Researcher: A proline in a target loop sits amid side chains from both chains of our antibody Fv. The target is a type II toxin-antitoxin system RelE/ParE family toxin from Nisaea.

Target sequence: MSEIQYTTTALKQMRKLAPEIRERLRSKISEYAETGKGDVKAMQGEPVFRLRVGDYRVVFSDSPAGISILRAGHRRDIYR

Starting Fv: VH: QVQLVQSGAELKKPGASVKLSCKASGYDFTSYRMSWVKQATGQGLEWIGEINPFIGYAYYNEKFKGRATLTADKSTSTAYMELRSLRSEDSAVYFCARIDARRSLDIWGTGTTVTVSS VL: DIQMTQSPSSLSASVGDRVTITCKASDHIYKRLAWYQQKPGQAPRLLISGASSLHTGVPSRFSGSGTGKDYTLTISSLQPEDFATYYCQQVVSDPWTFGGGTKVEIK

Structure prediction before any mutation:
């Protein structure tokens, strides 16, 4: 199983989400880590990526060594 | 049955390029990352890099960065590795291999022999 | 880069012998290690993942152990079909690296 780590910032942001949304994001993050599937695009500052789940976004770093979740939230909020 | 069938042997001159293919069957191609591994004659194994075929993003061993390009075609379930500016030390068997959830290489391709000679 | 030092580079053993192959990492790899078998003219075959988890279809005479930097593949009772070269691989750090291989010859 690929290693997934959350930053302190990402954990706080995840806790602010409604439980249903938090579980959807966690599930999609797990799917991406295990399979590579997801609505994922590279961002500036490689290797940084954005996973889209409806109106929500997960910003993460990705490498053969593992995944670090950097931020999570509504699309309106995440890039600021 | 799950298998990875690789393209046939290549004979190249120094300075040329080669593009190798790896056709997957028997599983969902986009649900697994794919690795490429080099084995020079009588030598061990060397990791070249990996590609995520769903999003099309590739990672490279720094040793091969700038000369190797990994791509994937979802519509044909085929992964490709292109190696440019070939040198004699690039003579090797090249394998594609599927990366499982534990990051192990659980299914290996048939291998493609590349010979670089003047 | 994490270097994987595998020993011995070759060995000769008789059918029925217990064979032990070691792999030492230059840094901690936290059991994120795989073992492969390769017979002449063939692609490698996965034996063990996660240092000790036997891959489906691999005979139970194969086992793996280790922690930290030191890892071992054991064949409890060598069979004629075990003539092959064995490789370890760390999967903790980019780039992934392999040991130099251990060639096992049957007397």
């Amino acid at each position: 199983m690929s290693e997934i780590q959350y930053t302190t910032t990402a954990l706080k942001q995840m806790r602010k989400l409604a439980p249903e949304i938090r579980e959807r994001l966690r599930s999609k993050i797990s799917e991406y880590a295990e399979t590579g599937k997801g609505d994922v695009k590279a961002m500036q500052g490689e290797p940084v990526f954005r996973l889209r789940v409806g109106d929500y976004r997960v910003v993460f770093s990705d490498s053969p060594a593992g995944i670090s979740i950097l931020r999570a939230g509504h699309r309106r909020d995440i890039y600021r | 049955q799950v298998q990875l069938v690789q393209s046939g042997a290549e004979l190249k001159k120094p300075g040329a390029s080669v593009k190798l293919s790896c056709k997957a069957s028997g599983y969902d191609f986009t649900s697994y990352r794919m690795s490429w591994v080099k084995q020079a004659t009588g030598q061990g194994l060397e990791w070249i890099g990996e590609i995520n075929p769903f999003i099309g993003y590739a990672y490279y061993n720094e040793k091969f960065k700038g000369r190797a390009t990994l791509t994937a075609d979802k519509s044909t379930s085929t992964a490709y590795m292109e190696l440019r500016s070939l040198r004699s030390e690039d003579s090797a068997v090249y394998f594609c291999a599927r990366i499982d959830a534990r990051r192990s290489l659980d299914i290996w391709g048939t291998g493609t022999t590349v010979t670089v000679s003047s | 880069d994490i270097q994987m030092t595998q020993s011995p580079s070759s060995l000769s053993a008789s059918v029925g012998d217990r064979v032990t192959i070691t792999c030492k990492a230059s840094d901690h790899i936290y059991k994120r290690l795989a073992w492969y078998q390769q017979k002449p003219g063939q692609a490698p075959r996965l034996l063990i993942s996660g240092a000790s988890s036997l891959h489906t279809g691999v005979p139970s005479r194969f086992s793996g152990s280790g922690t930290g930097k030191d890892y071992t593949l054991t064949i409890s009772s060598l069979q004629p079909e075990d003539f092959a070269t064995y490789y370890c691989q760390q999967v903790v750090s980019d780039p992934w690296t392999f040991g130099g291989g251990t060639k096992v010859e049957i007397k």

Modeller: That proline is P64, surrounded by H:W47, H:E50, H:Y59, L:D94 and L:W96. H: and L: mark our heavy and light chains, each numbered sequentially, and unprefixed residues are the target's. All structures and binding effects here are computed rather than measured.

Researcher: Would swapping the starting design for H:I55N improve our hit?

Modeller: No, a large predicted setback. H:I55 in CDR-H2 rests against Y32 and V40, and with asparagine the model finds no reliable pose. A polar amide probably suits that hydrophobic patch poorly.

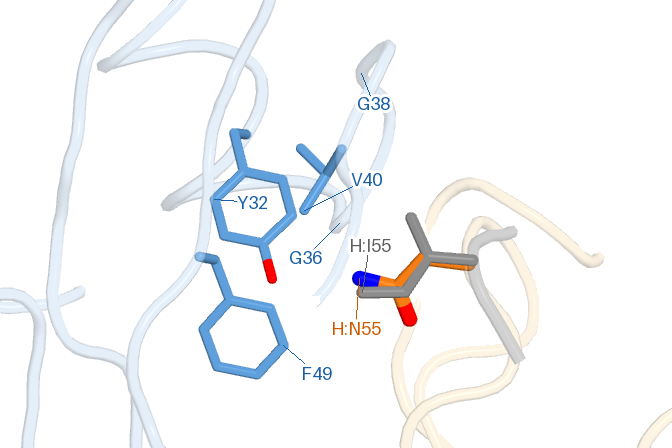
H:I55N overlaid on the earlier pose near Y32 and V40, with the old side chain gray, the new one orange and target residues blue. Each close-up shows one of several predicted models, with close polar atoms joined by dashes; the discussion ignores those that don't recur across predictions.

Researcher: Would H:R103K leave the Fv binding any differently?

Modeller: Yes, more weakly in the prediction. The CDR-H3 arginine only grazes S2, S63 and P64. Lysine hydrogen-bonds to S2, and L:R32 gains packing against E3, so the contacts don't explain the loss.

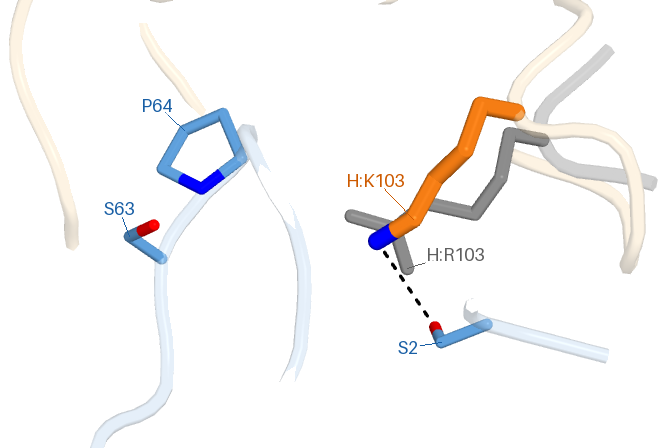
H:R103K beside S2, S63 and P64.

Researcher: If H:R33L were built, would it beat the starting design?

Modeller: Probably not; it is expected to fall far short. H:R33 in CDR-H1 hydrogen-bonds to the backbone of Y32 and A33, in a target helix. Leucine's side chain cannot donate those bonds, which may be why its docking is uncertain.

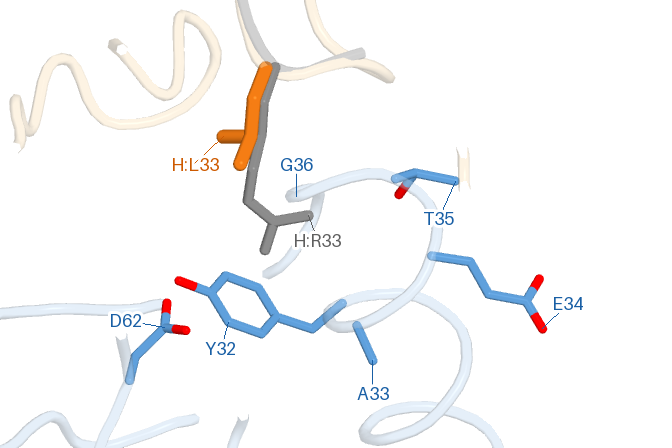
H:R33L overlaid on the earlier pose near Y32 and A33.

Researcher: What does H:N52L do to binding strength?

Modeller: Predicted strength drops sharply. H:N52 in CDR-H2 lies against G36 and hydrogen-bonds to its backbone. The leucine mutant has no dependable placement, suggesting that this exposed backbone needs a compact polar partner.

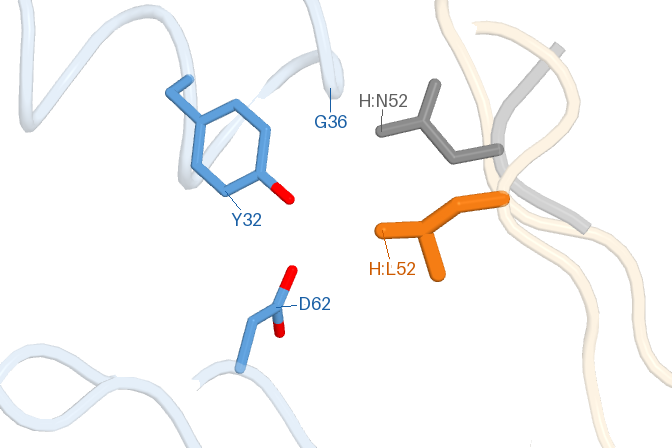
H:N52L with Y32, G36 and D62.

Researcher: Is H:Y57T predicted to be the better binder?

Modeller: No, predicted far worse. The CDR-H2 tyrosine leans on F49 in a target strand. Threonine is probably too short to replace that aromatic contact, and no convincing complex emerges.

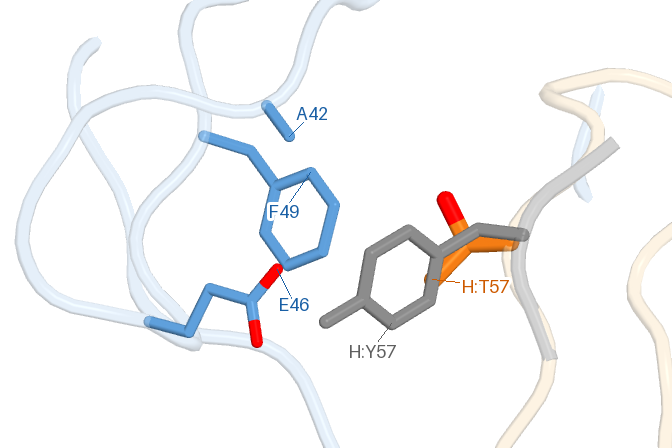
H:Y57T overlaid on the earlier pose near A42, E46 and F49.

Researcher: Would adopting H:R33H with L:D94I improve our hit?

Modeller: No, a major computed setback. These replace the arginine that bonds to the Y32 and A33 backbone and the CDR-L3 aspartate against P64, leaving the pose unresolved. Histidine may lack arginine's reach, but the two effects cannot be separated.

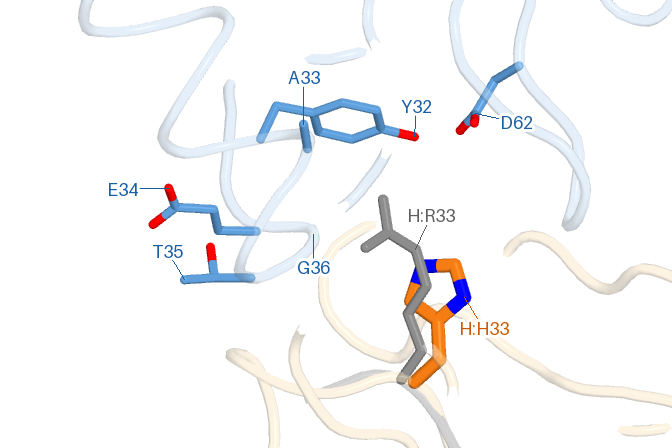
H:R33H overlaid on the earlier pose near Y32 and A33.

Researcher: Would H:F54Y make the Fv bind any differently?

Modeller: Yes, more strongly by prediction, so it becomes the current lead. Both rings lie against K37 and G38 from CDR-H2. A hydroxyl may suit this polar loop, although no new hydrogen bond appears to account for the gain.

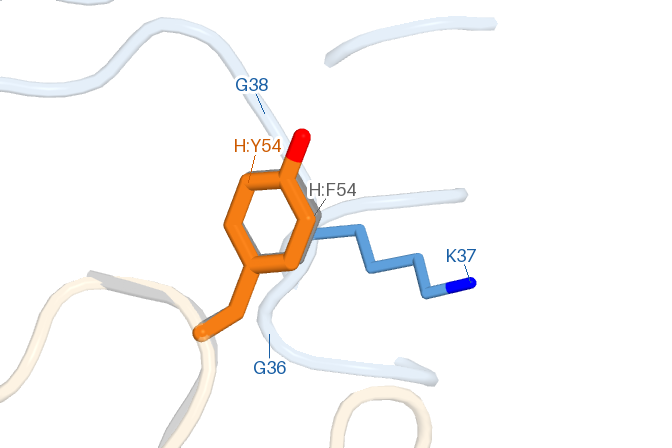
H:F54Y beside G36, K37 and G38.

Researcher: Supposing we built H:N52R, would it outdo the current lead?

Modeller: Probably not; it is modelled as much weaker. Arginine gives up G36 for packing and hydrogen bonds with Y32 and a salt bridge to D62. H:S31 gains contact with T35 and H:R103 bonds to the P64 backbone, but H:R33 loses its backbone bonds and H:Y59 its bond to the D62 side chain. The long newcomer seems to disrupt better interactions than it supplies.

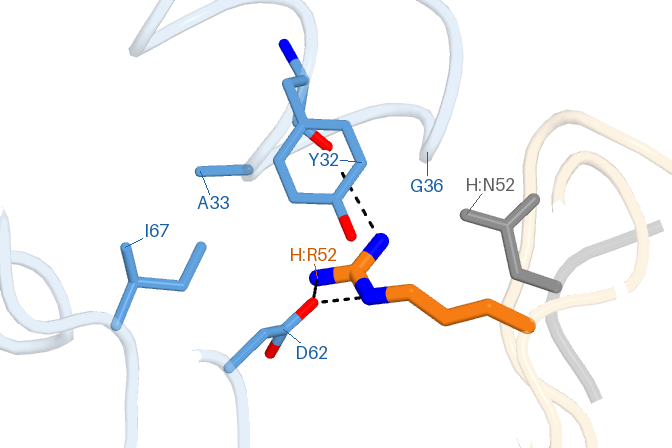
H:N52R with Y32, A33, G36 and D62.

Researcher: How does H:D100Y affect binding strength?

Modeller: Computed strength falls steeply, and the pose becomes unreliable. H:D100 in CDR-H3 has no persistent target contact, so the interface offers no direct explanation. An effect on loop shape is possible.

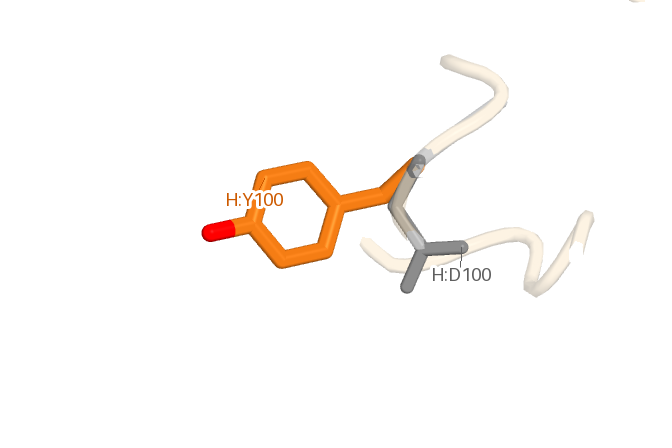
H:D100Y overlaid on the earlier pose, with no target residue close enough to draw.

Researcher: Is the mutant with H:S31I, H:Y54Q and H:A101S predicted to bind better?

Modeller: No, predicted much worse. In the current lead, H:S31 hydrogen-bonds to K37, H:Y54 covers K37 and G38, and H:A101 brushes E34. The mutant cannot be placed with confidence. Losing the ring is a plausible cause, but no substitution is isolated.

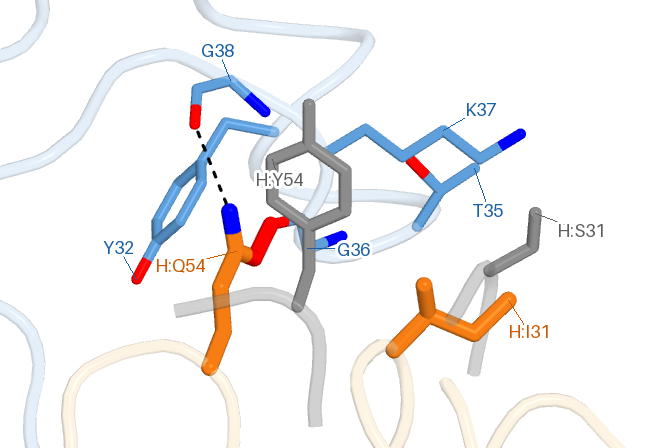
H:Y54Q and H:S31I near T35, K37 and G38.

Researcher: Would trading the current lead for H:D100Y with H:A101G improve our hit?

Modeller: No, a large setback in the model. H:D100 has no lasting contact and H:A101 only skims E34, yet the docking is again uncertain. A flexible glycine next door is not enough to make the tyrosine acceptable.

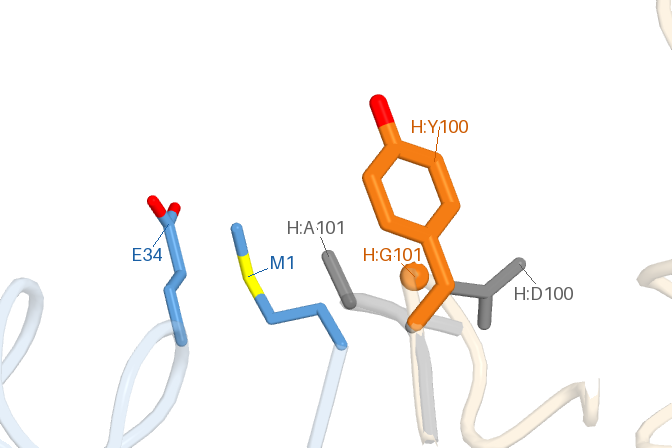
H:A101G and H:D100Y overlaid on the earlier pose near M1 and E34.

Researcher: Would H:D100Y, H:A101G and L:Y30N together change binding?

Modeller: Yes, it is predicted to be stronger, and all three enter the current lead. L:Y30 in CDR-L1 had no stable contact, whereas asparagine rests against M1. H:Y100 still makes none, and H:G101 grazes E3 and E34. Neighbouring H:R102 now contacts E3, hydrogen-bonds to the A33 backbone and forms a salt bridge with D62.

Only L:Y30N separates this from the previous mutant, so it makes the difference in this background, perhaps by letting CDR-H3 settle differently. Whether it would help alone is unknown.

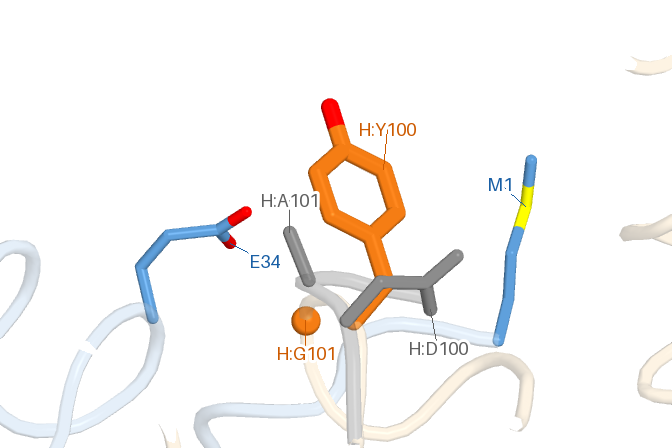
H:A101G and H:D100Y near M1 and E34.

Researcher: If H:S31G with L:S53T were built, would it beat the current lead?

Modeller: Most likely, yes; predicted binding improves, and both are carried forward. Glycine in CDR-H1 gives up the serine's hydrogen bond to K37 and just skims T35 and K37. Position L:53 in CDR-L2 makes no steady contact either way. That bond appears dispensable, but the contacts don't explain the gain or assign it to either substitution.

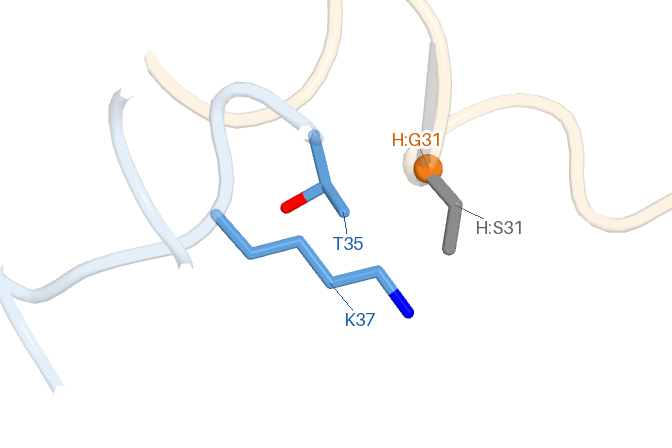
H:S31G beside T35 and K37.

Researcher: What is the impact of H:G31E, H:R33F and H:I55L on binding strength?

Modeller: Expected strength decreases greatly, with no trustworthy pose. This adds an acid near T35 and K37, removes the hydrogen-bond donor for the Y32 and A33 backbone, and reshapes the side chain against Y32 and V40. Losing H:R33 fits the earlier results, though the other two may contribute.

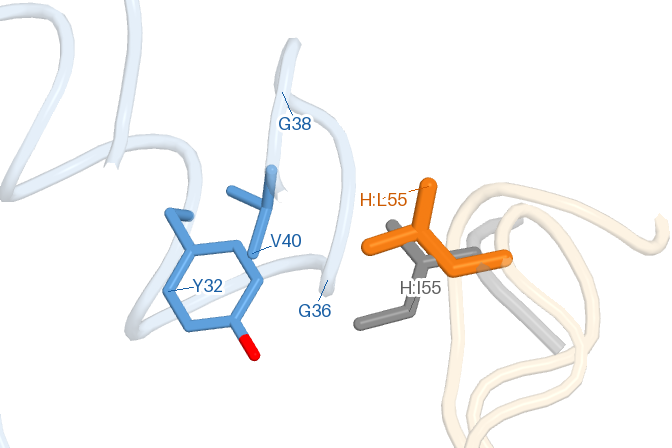
H:I55L overlaid on the earlier pose near Y32 and V40.

Researcher: Is H:Y54Q with L:W96E predicted to be the better binder?

Modeller: No, predicted far worse. One ring disappears from K37 and G38, and another, in CDR-L3, from P64. Aromatic faces pack well against proline, and glutamate offers no equivalent. Either loss could explain why the model cannot settle on a complex.

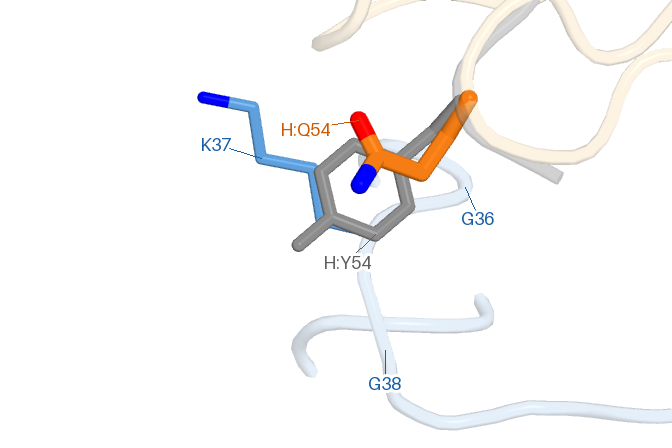
H:Y54Q overlaid on the earlier pose near G36, K37 and G38.

Researcher: Would switching to H:G31N, H:R33K and L:S93Q improve our hit?

Modeller: No, a severe predicted setback. H:N31 presses against T35 and K37, H:K33 trades the helix backbone bonds for a salt bridge to D62, and L:Q93 loses the serine's light touch on A65. The pose shifts: H:Y54 gains G36 and H:R103 bonds to the P64 backbone, while H:N52 loses G36 and H:Y59 its bond to the D62 side chain. Positive charge alone may not replace arginine's bonding geometry, although three substitutions changed together.

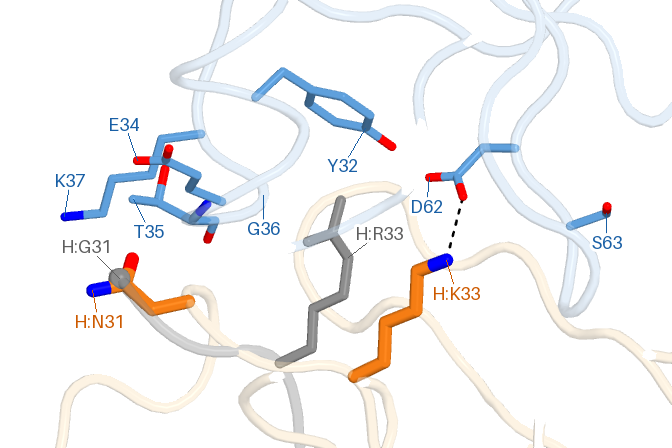
H:R33K and H:G31N with Y32, T35, K37 and D62.

Researcher: Which design comes out best overall?

Modeller: The one carrying H:S31G, H:F54Y, H:D100Y, H:A101G, L:Y30N and L:S53T. It is predicted to bind far better than the start, with a confidently modelled interface.

Final Fv: VH: QVQLVQSGAELKKPGASVKLSCKASGYDFTGYRMSWVKQATGQGLEWIGEINPYIGYAYYNEKFKGRATLTADKSTSTAYMELRSLRSEDSAVYFCARIYGRRSLDIWGTGTTVTVSS VL: DIQMTQSPSSLSASVGDRVTITCKASDHINKRLAWYQQKPGQAPRLLISGASTLHTGVPSRFSGSGTGKDYTLTISSLQPEDFATYYCQQVVSDPWTFGGGTKVEIK

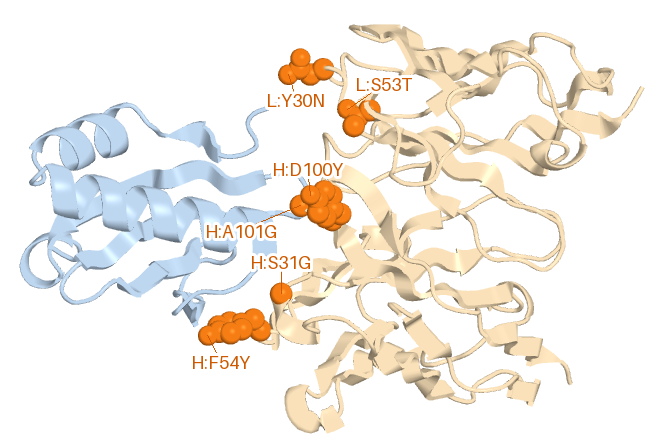
The final complex, with the target pale blue, the binder pale orange and side chains that differ from the start as orange spheres.

Researcher: What does this target want from a binder?

Modeller: The predictions favor precise partners for its exposed backbone: arginine at H:33 for Y32 and A33, and asparagine at H:52 for G36. They also favor hydrophobic isoleucine at H:55 against Y32 and V40, tyrosine at H:54 over K37 and G38, and tyrosine at H:57 against F49, where it also bonds to E46 in the final design.

The best model keeps P64 enclosed by H:W47, H:E50, H:Y59, L:D94 and L:W96, with H:Y59 bonded to D62. Salt bridges pair H:D28 with K37, H:R102 with D62, H:R103 with E34 and L:R32 with E3, though most were never probed by substitution.

The predictions argue against removing the interface rings, shortening H:R103 to lysine, or introducing H:D100Y without its accompanying substitutions. They also argue against reaching for D62 from H:33 or H:52, since both mutants that did so lost backbone hydrogen bonds and were predicted to bind far more weakly.